Side-chain swaps in a nanobody against orangutan BTNL8

A tryptophan on a beta strand sits amid charged residues and neighboring loops at this site on BTNL8 isoform 2 from Pongo abelii. Every structure and outcome here is a computational prediction, and none comes from an assay.

Target: MAFMLILVLSFYKLASGQWQVTGPGKFVQASVGEDAVFSCSLFPETSAEAMEVRFFRNQLHAVVHLYRDGEDWESKQMPQYRGRTELVKDSIAGGHVSLRLKNITPSDIGLYGCWFSSQIYDEEATWELRVAGQENPGGIGLEKKARPGRIERRPETCSGGDSGSRDSSPAALCF

Starting nanobody: EVQLVESGGGLVQAGGSLRLSCVASGITISRDFMAWYRQPPGNERDWVATISVRSTDYADSVKGRFTVSRDNAKNTLYLQMNSLEPEDTATYYCWDENYDIWGQGTLVTVSS

Predicted complex (target, then binder):
């Protein structure tokens, strides 16, 4: 039953030009100074060569890496990511891409996503980047509270874009 | 020439509604990644809403009150603003990311 339902939904999606995005899971862990790799793929397998592929921080407008019109657009990246990203496109014809985010720092901790757009459809997946061996800056971890009388905010990873927070999208996580 | 021209701003009482228009000329915006931004007096420009082929996204402060939409036949981007609050007072700009162009803005003033 479940296998047959999956096959029917896959054929329906292929016929309608729809697909799902699979990200790297709930989280990706990296160490300071190392690179993080975010692997994203389409199901059913669909070529992403002619698509727009956007890796983002919190909200779609907050660009980590933009692939559009067969090219990578550094000028569209948020300044903190320029020169730090490489999109691996070897399998893009099968709907697979990986983004290498180089030289991880604690300020990179937070929510990320990949978004794919064709002429008629778009979809996304999201995950958390965690930095191994680090608590959030200032001794505030994801589970830690600072002093009760102060604003207990994790670093504003959810507002890392230049214009603020994101809401209600398919990435209703902290985008 | 390529340009975006916003209109529909003005003075409105709190609780009221306005619809902003952004008319594009010299380009076709039908599939572009576009956004509305606003600049409150004396402040930096803030993101308001984004529209793509079928996805929309909104800043928390406007979610449920503002709706971005696009009419491809008129080559026009809209921002429907309902339940306006004095904090929505700003100059509103449309932006086309694909061409990296901005309109000149339209002023919205919400009085209490």
């Amino acid at each position: 039953m479940a296998f047959m339902l999956i096959l029917v939904l896959s054929f329906y999606k292929l016929a309608s030009g729809q697909w799902q995005v699979t990200g790297p899971g709930k989280f990706v862990q990296a160490s300071v100074g190392e690179d993080a790799v975010f692997s994203c793929s389409l199901f059913p397998e669909t070529s992403a060569e002619a698509m727009e592929v956007r890796f983002f921080r919190n909200q779609l407008h907050a660009v980590v890496h933009l692939y559009r019109d067969g090219e990578d657009w550094e000028s569209k990246q948020m300044p903190q990511y320029r020169g730090r990203t490489e999109l691996v496109k070897d399998s893009i014809a099968g709907g697979h891409v990986s983004l290498r985010l180089k030289n991880i720092t604690p300020s990179d901790i937070g929510l990320y996503g990949c978004w794919f757009s064709s002429q008629i459809y778009d979809e996304e997946a999201t995950w958390e980047l965690r930095v191994a061996g680090q608590e959030n800056p200032g001794g505030i971890g994801l589970e830690k509270k600072a002093r009760p009388g102060r604003i207990e905010r994790r670093p504003e990873t959810c507002s890392g874009g230049d214009s603020g927070s994101r809401d209600s999208s398919p990435a209703a996580l902290c985008f | 020439e390529v340009q975006l021209v916003e209109s529909g701003g003005g003075l409105v009482q709190a609780g009221g509604s306005l619809r902003l228009s952004c008319v594009a000329s010299g380009i076709t915006i039908s599939r572009d990644f576009m956004a509305w931004y606003r600049q409150p007096p004396g402040n930096e420009r803030d993101w308001v809403a984004t529209i793509s082929v079928r996805s929309t996204d909104y800043a928390d402060s406007v979610k449920g009150r503002f709706t971005v939409s696009r009419d491809n036949a008129k080559n026009t981007l809209y921002l429907q603003m309902n339940s306006l609050e004095p904090e929505d007072t700003a100059t509103y700009y449309c932006w086309d990311e694909n061409y990296d162009i901005w309109g000149q803005g339209t002023l919205v003033t919400v009085s209490s």

Numbering runs sequentially along each chain, without an antibody scheme. Swapped residues belong to the binder, and their contact partners to the target. Each design was built on and compared with the current lead, initially the starting nanobody.

1. The first design changed phenylalanine 33 to leucine in CDR1. The ring had rested against target Arg54, Leu60, His61 and Trp115. The design ranked lower and was dropped. The binder took a different pose, with leucine reaching only Leu60, probably because it was too small to span that patch.

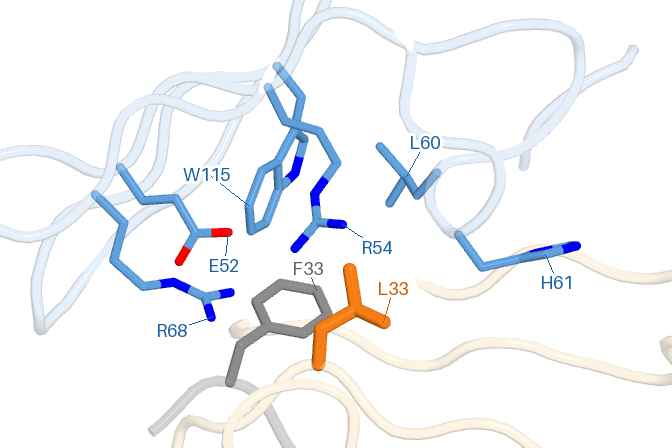
Phenylalanine 33 to leucine near target Arg54, Leu60, His61 and Trp115, with the old side chain gray, the new one orange and target residues blue. Each close-up shows one of several predicted models, with close polar atoms joined by dashes; the text counts only contacts that most of the models share.

2. Next came serine 52 to threonine in CDR2, where serine lay against Trp115 and hydrogen-bonded to Asp122. This came out ahead in the prediction and became the current lead. Threonine kept both contacts and added a backbone hydrogen bond to Arg153 as the pose shifted. Its methyl group may have improved the fit without sacrificing the hydroxyl.

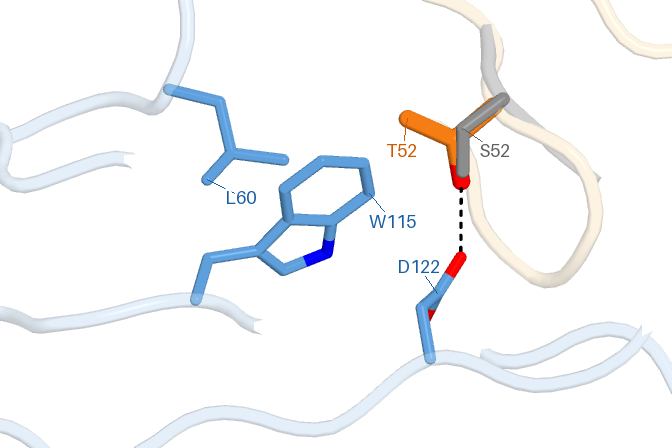
Serine 52 to threonine near target Leu60, Trp115 and Asp122, with the old binder laid onto the new pose.

3. In CDR3, the swap was glutamate 97 to aspartate. Glutamate had formed salt bridges with target Arg54 and Arg68 and touched Lys76, while lying near the like-charged Glu52. The modelled interaction got stronger, so aspartate stayed. It retained those bridges and added another with Lys76, suggesting that its carboxylate sat better within this basic cluster.

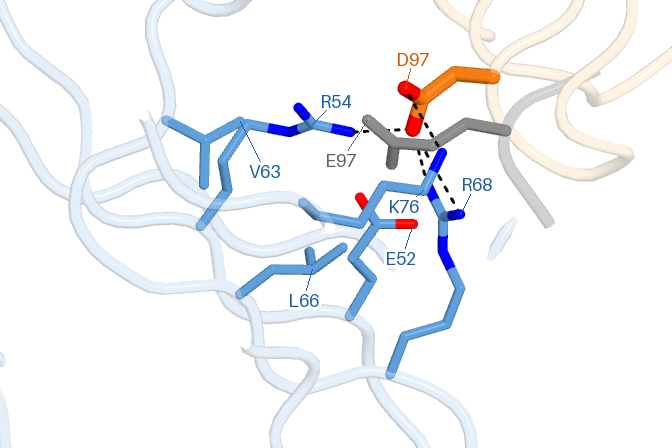
Glutamate 97 to aspartate among target Glu52, Arg54, Arg68 and Lys76.

4. This design changed asparagine 98 to lysine, at a CDR3 position that only grazed Glu52 and Arg68. It ranked about level, leaving the current lead in place. Lysine merely brushed Arg68, so the position was probably too peripheral for its charge to matter.

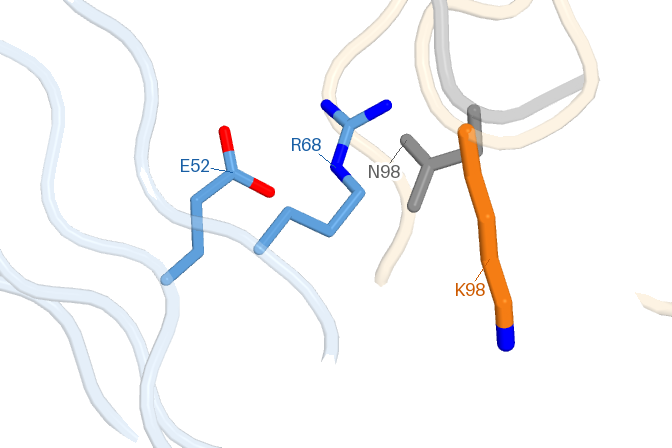
Asparagine 98 to lysine beside target Glu52 and Arg68.

5. Back in CDR2 came valine 53 to isoleucine. Valine had nestled against the target stretch from Gln119 to Asp122, with a backbone hydrogen bond to Arg153. The swap was predicted to be harmless but was not kept. Isoleucine still met Ile120 and Tyr121, and its extra carbon apparently added little.

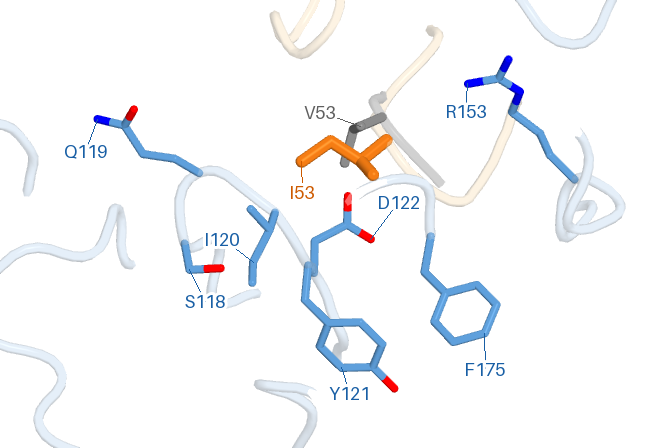
Valine 53 to isoleucine near target Gln119, Ile120, Tyr121, Asp122 and Arg153.

6. The same position was then changed from valine 53 to alanine, shortening the side chain that lay along Ile120 and Tyr121. This was predicted to bind worse and was discarded. Alanine made only glancing contact with Asp122 and Arg153, so the loop likely needed a larger hydrophobic partner.

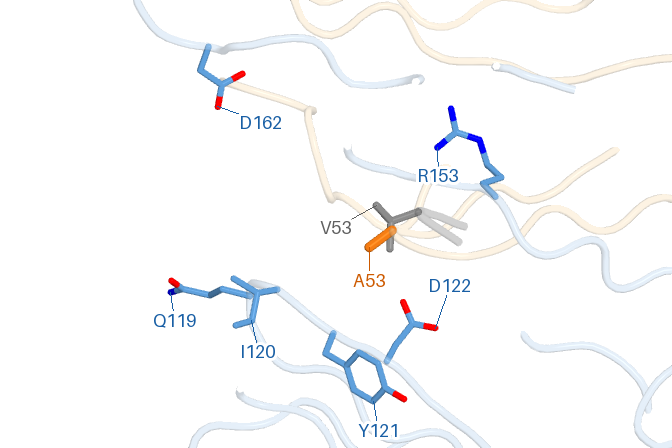
Valine 53 to alanine near target Ile120, Tyr121, Asp122 and Arg153.

7. One design combined threonine 52 to histidine, valine 53 to histidine and serine 55 to aspartate. These CDR2 residues had touched Trp115 and Asp122, the Ile120 loop, and Arg150, respectively. It ranked far lower and was rejected. No reliable binding arrangement emerged. The rings may have crowded the interface, but no individual swap could be blamed.

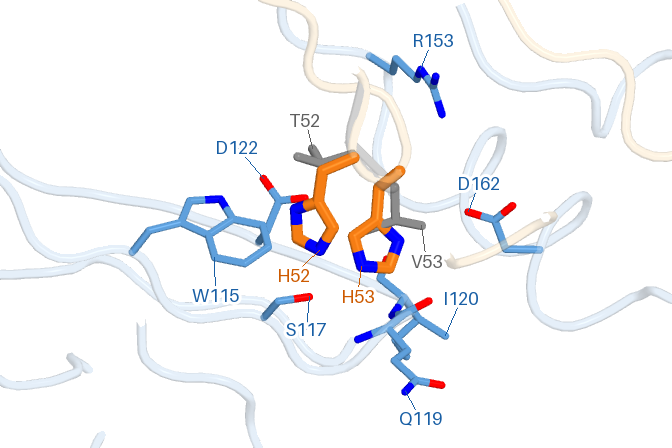
Threonine 52 and valine 53 to histidine near target Trp115, Ile120 and Asp122, with the variant laid onto the earlier design's pose.

8. A single swap followed, threonine 52 to tyrosine, replacing the residue against Trp115 and Asp122. It came out far behind in the prediction and was set aside. The model could not place the binder with confidence, plausibly because the ring exceeded the space available.

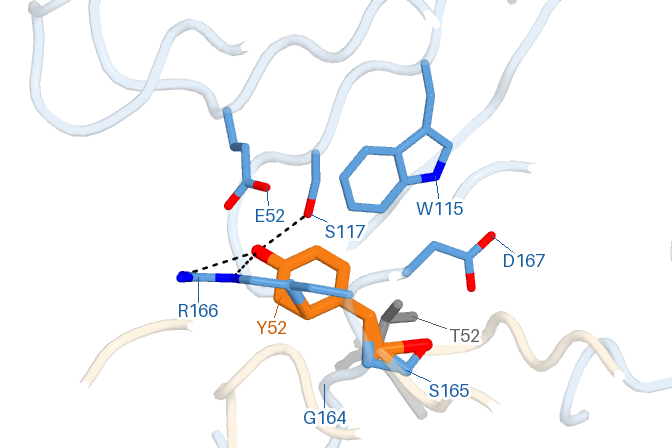
Threonine 52 to tyrosine near target Glu52, Trp115 and Ser117.

9. Changing aspartate 97 to glutamine removed the charge that paired with target Arg54, Arg68 and Lys76. The modelled interaction was about as strong as before, and the current lead stood. Glutamine hydrogen-bonded to target Glu52 and Arg54 and leaned on Arg68. Trading repulsion from Glu52 for a hydrogen bond may have offset the lost salt bridges.

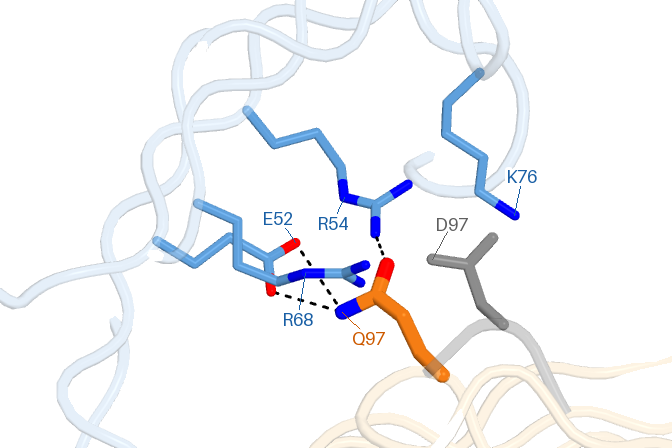
Aspartate 97 to glutamine among target Glu52, Arg54, Arg68 and Lys76.

10. This design made phenylalanine 33 to tryptophan, aspartate 97 to glutamate and aspartate 100 to phenylalanine. Phe33 had touched target Arg54, Leu60 and Trp115, Asp97 had engaged the basic cluster, and CDR3's Asp100 had paired with Lys76. It was predicted to bind far worse and was dropped. With no trustworthy pose, added bulk and the lost Lys76 pairing were only possible explanations.

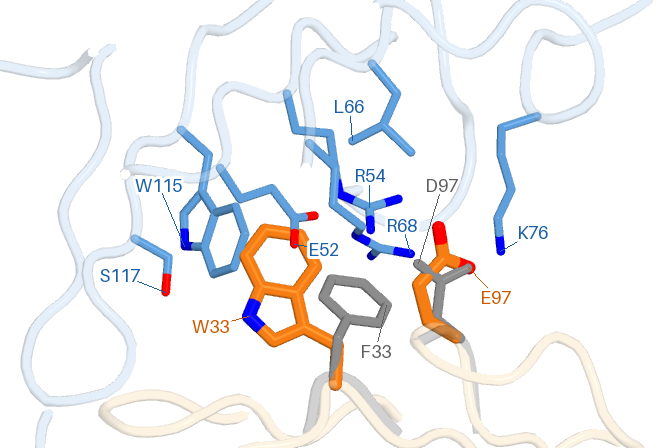
Phenylalanine 33 to tryptophan and aspartate 97 to glutamate near target Arg54, Arg68, Lys76 and Trp115, with the variant laid onto the earlier design's pose.

11. Next was threonine 52 to phenylalanine, removing the hydroxyl that bonded to Asp122 beside Trp115. The design ranked far lower and was not kept. The ring touched both residues but lost the hydrogen bond, and binder Val53 came away from Tyr121 and Asp122. As with tyrosine, excess bulk was the likely problem.

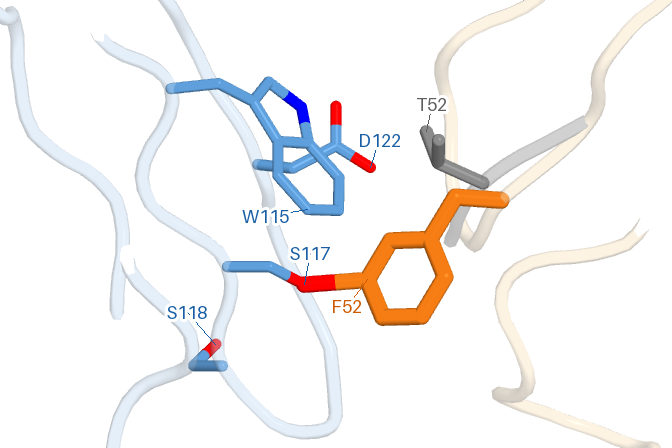
Threonine 52 to phenylalanine near target Trp115 and Asp122, with the old binder laid onto the new pose.

12. Also in CDR2 came serine 55 to isoleucine, where serine had rested against Arg150. The swap was predicted to be helpful and gave a new current lead. In a different pose, isoleucine contacted target Leu60 and Asp122. Covering the leucine with a nonpolar side chain may have helped, though the changed pose left the cause uncertain.

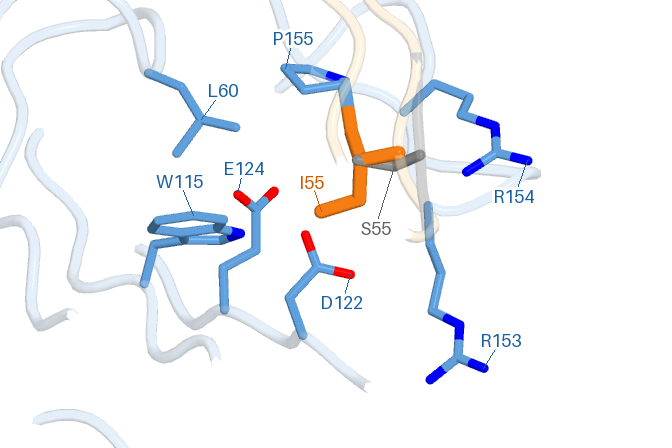
Serine 55 to isoleucine near target Leu60, Trp115, Asp122 and Glu124, with the old binder laid onto the new pose.

13. This design combined arginine 31 to asparagine in CDR1, aspartate 57 to glutamine in CDR2 and aspartate 100 to asparagine. Arg31 had lain against Gln119, Asp57 had skimmed Gln59 and Arg147, and Asp100 had salt-bridged Lys76. It ranked higher, and all three swaps carried forward. Asn31 hydrogen-bonded to the Gln119 backbone, and Asn100 to Lys76. Gln57 settled against Gln59 and Leu60, bonding to the latter's backbone. The amides seemed to suit these polar partners, but their individual contributions were not separated.

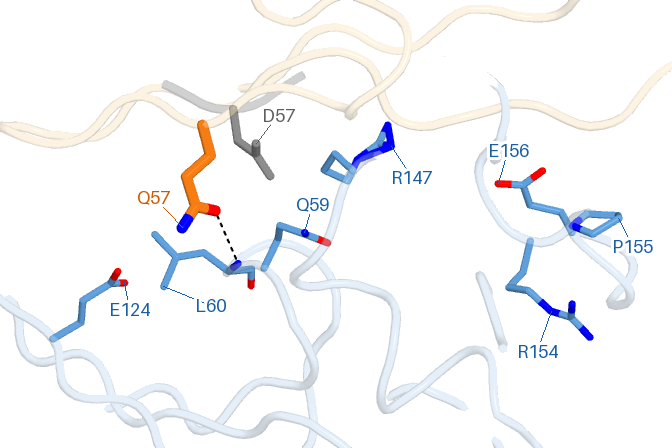
Aspartate 57 to glutamine near target Gln59, Leu60 and Arg147.

14. Then came glutamine 57 to glutamate, putting a charge on the residue beside Gln59 and Leu60. The prediction was essentially unchanged, so glutamine stayed. Glutamate kept those contacts and gained a salt bridge with Arg147, but it also lay near Glu124. Attraction and repulsion may have cancelled.

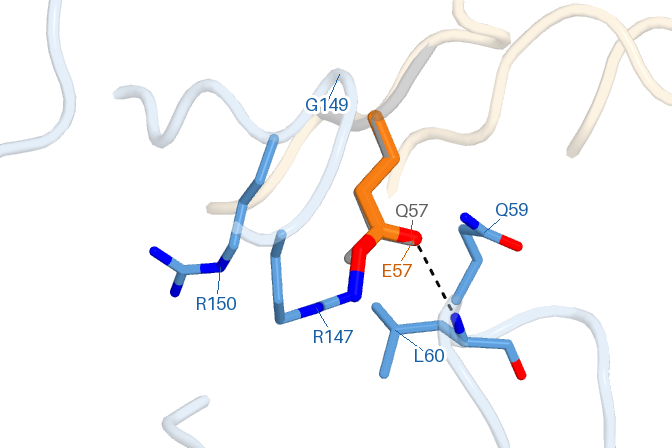
Glutamine 57 to glutamate near target Gln59, Leu60, Arg147 and Arg150, with the old binder laid onto the new pose.

15. Another design made asparagine 31 to serine, phenylalanine 33 to tryptophan and isoleucine 101 to threonine. Asn31 had bonded to Gln119, Phe33 had touched target Arg54, Leu60 and Trp115, and CDR3's Ile101 had no consistent partner. The modelled interaction got weaker, and the current lead remained. Serine lost the hydrogen bond, tryptophan additionally reached His61, and threonine also lacked steady contact. The lost bond or the larger ring could have been responsible.

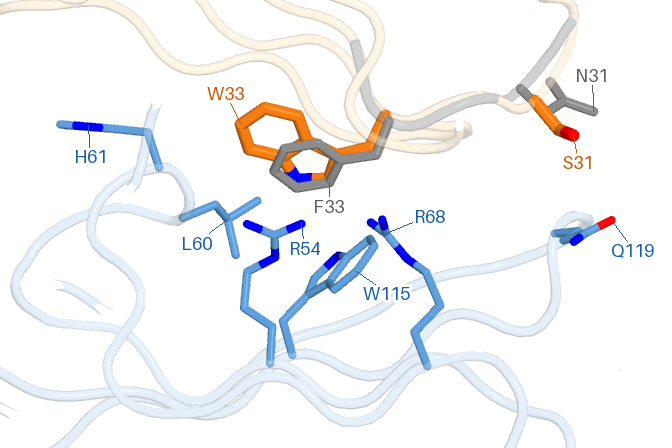
Phenylalanine 33 to tryptophan and asparagine 31 to serine near target Arg54, Leu60, His61, Trp115 and Gln119.

Design 13 was the best overall, carrying Asn31, Thr52, Ile55, Gln57, Asp97 and Asn100. It ranked far higher than the start, with a confidently predicted interface.

Final nanobody: EVQLVESGGGLVQAGGSLRLSCVASGITISNDFMAWYRQPPGNERDWVATITVRITQYADSVKGRFTVSRDNAKNTLYLQMNSLEPEDTATYYCWDDNYNIWGQGTLVTVSS

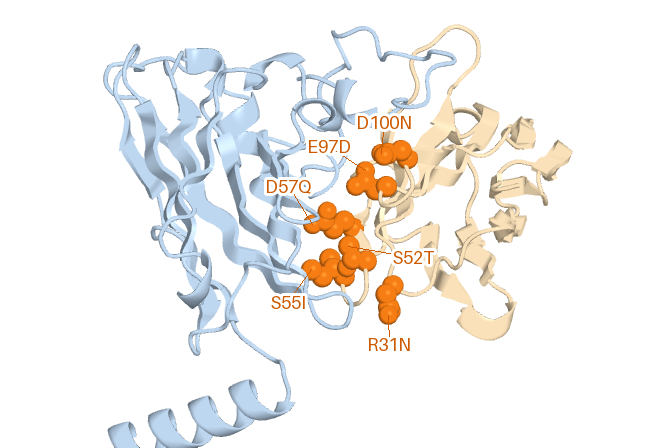
The final complex, with the target pale blue, the binder pale orange and side chains that differ from the start as orange spheres.

Around target Trp115, the predictions favored phenylalanine at binder position 33 and a small hydroxyl-bearing residue at 52, preferably threonine, bonded to Asp122. They favored valine or isoleucine at 53 against Ile120 and Tyr121, and isoleucine at 55. The basic cluster of target Arg54, Arg68 and Lys76 suited aspartate or glutamine at 97. Amides at 31, 57 and 100 were favored as a set, with glutamate comparable at 57.

Binder Arg54, never swapped, formed salt bridges with Asp122 and Glu123, while binder Trp47 met Gln59 and His61, and Trp95 and Trp102 lay against Pro170. The predictions argued most strongly against aromatic rings at 52, and also against shrinking 33 to leucine or 53 to alanine.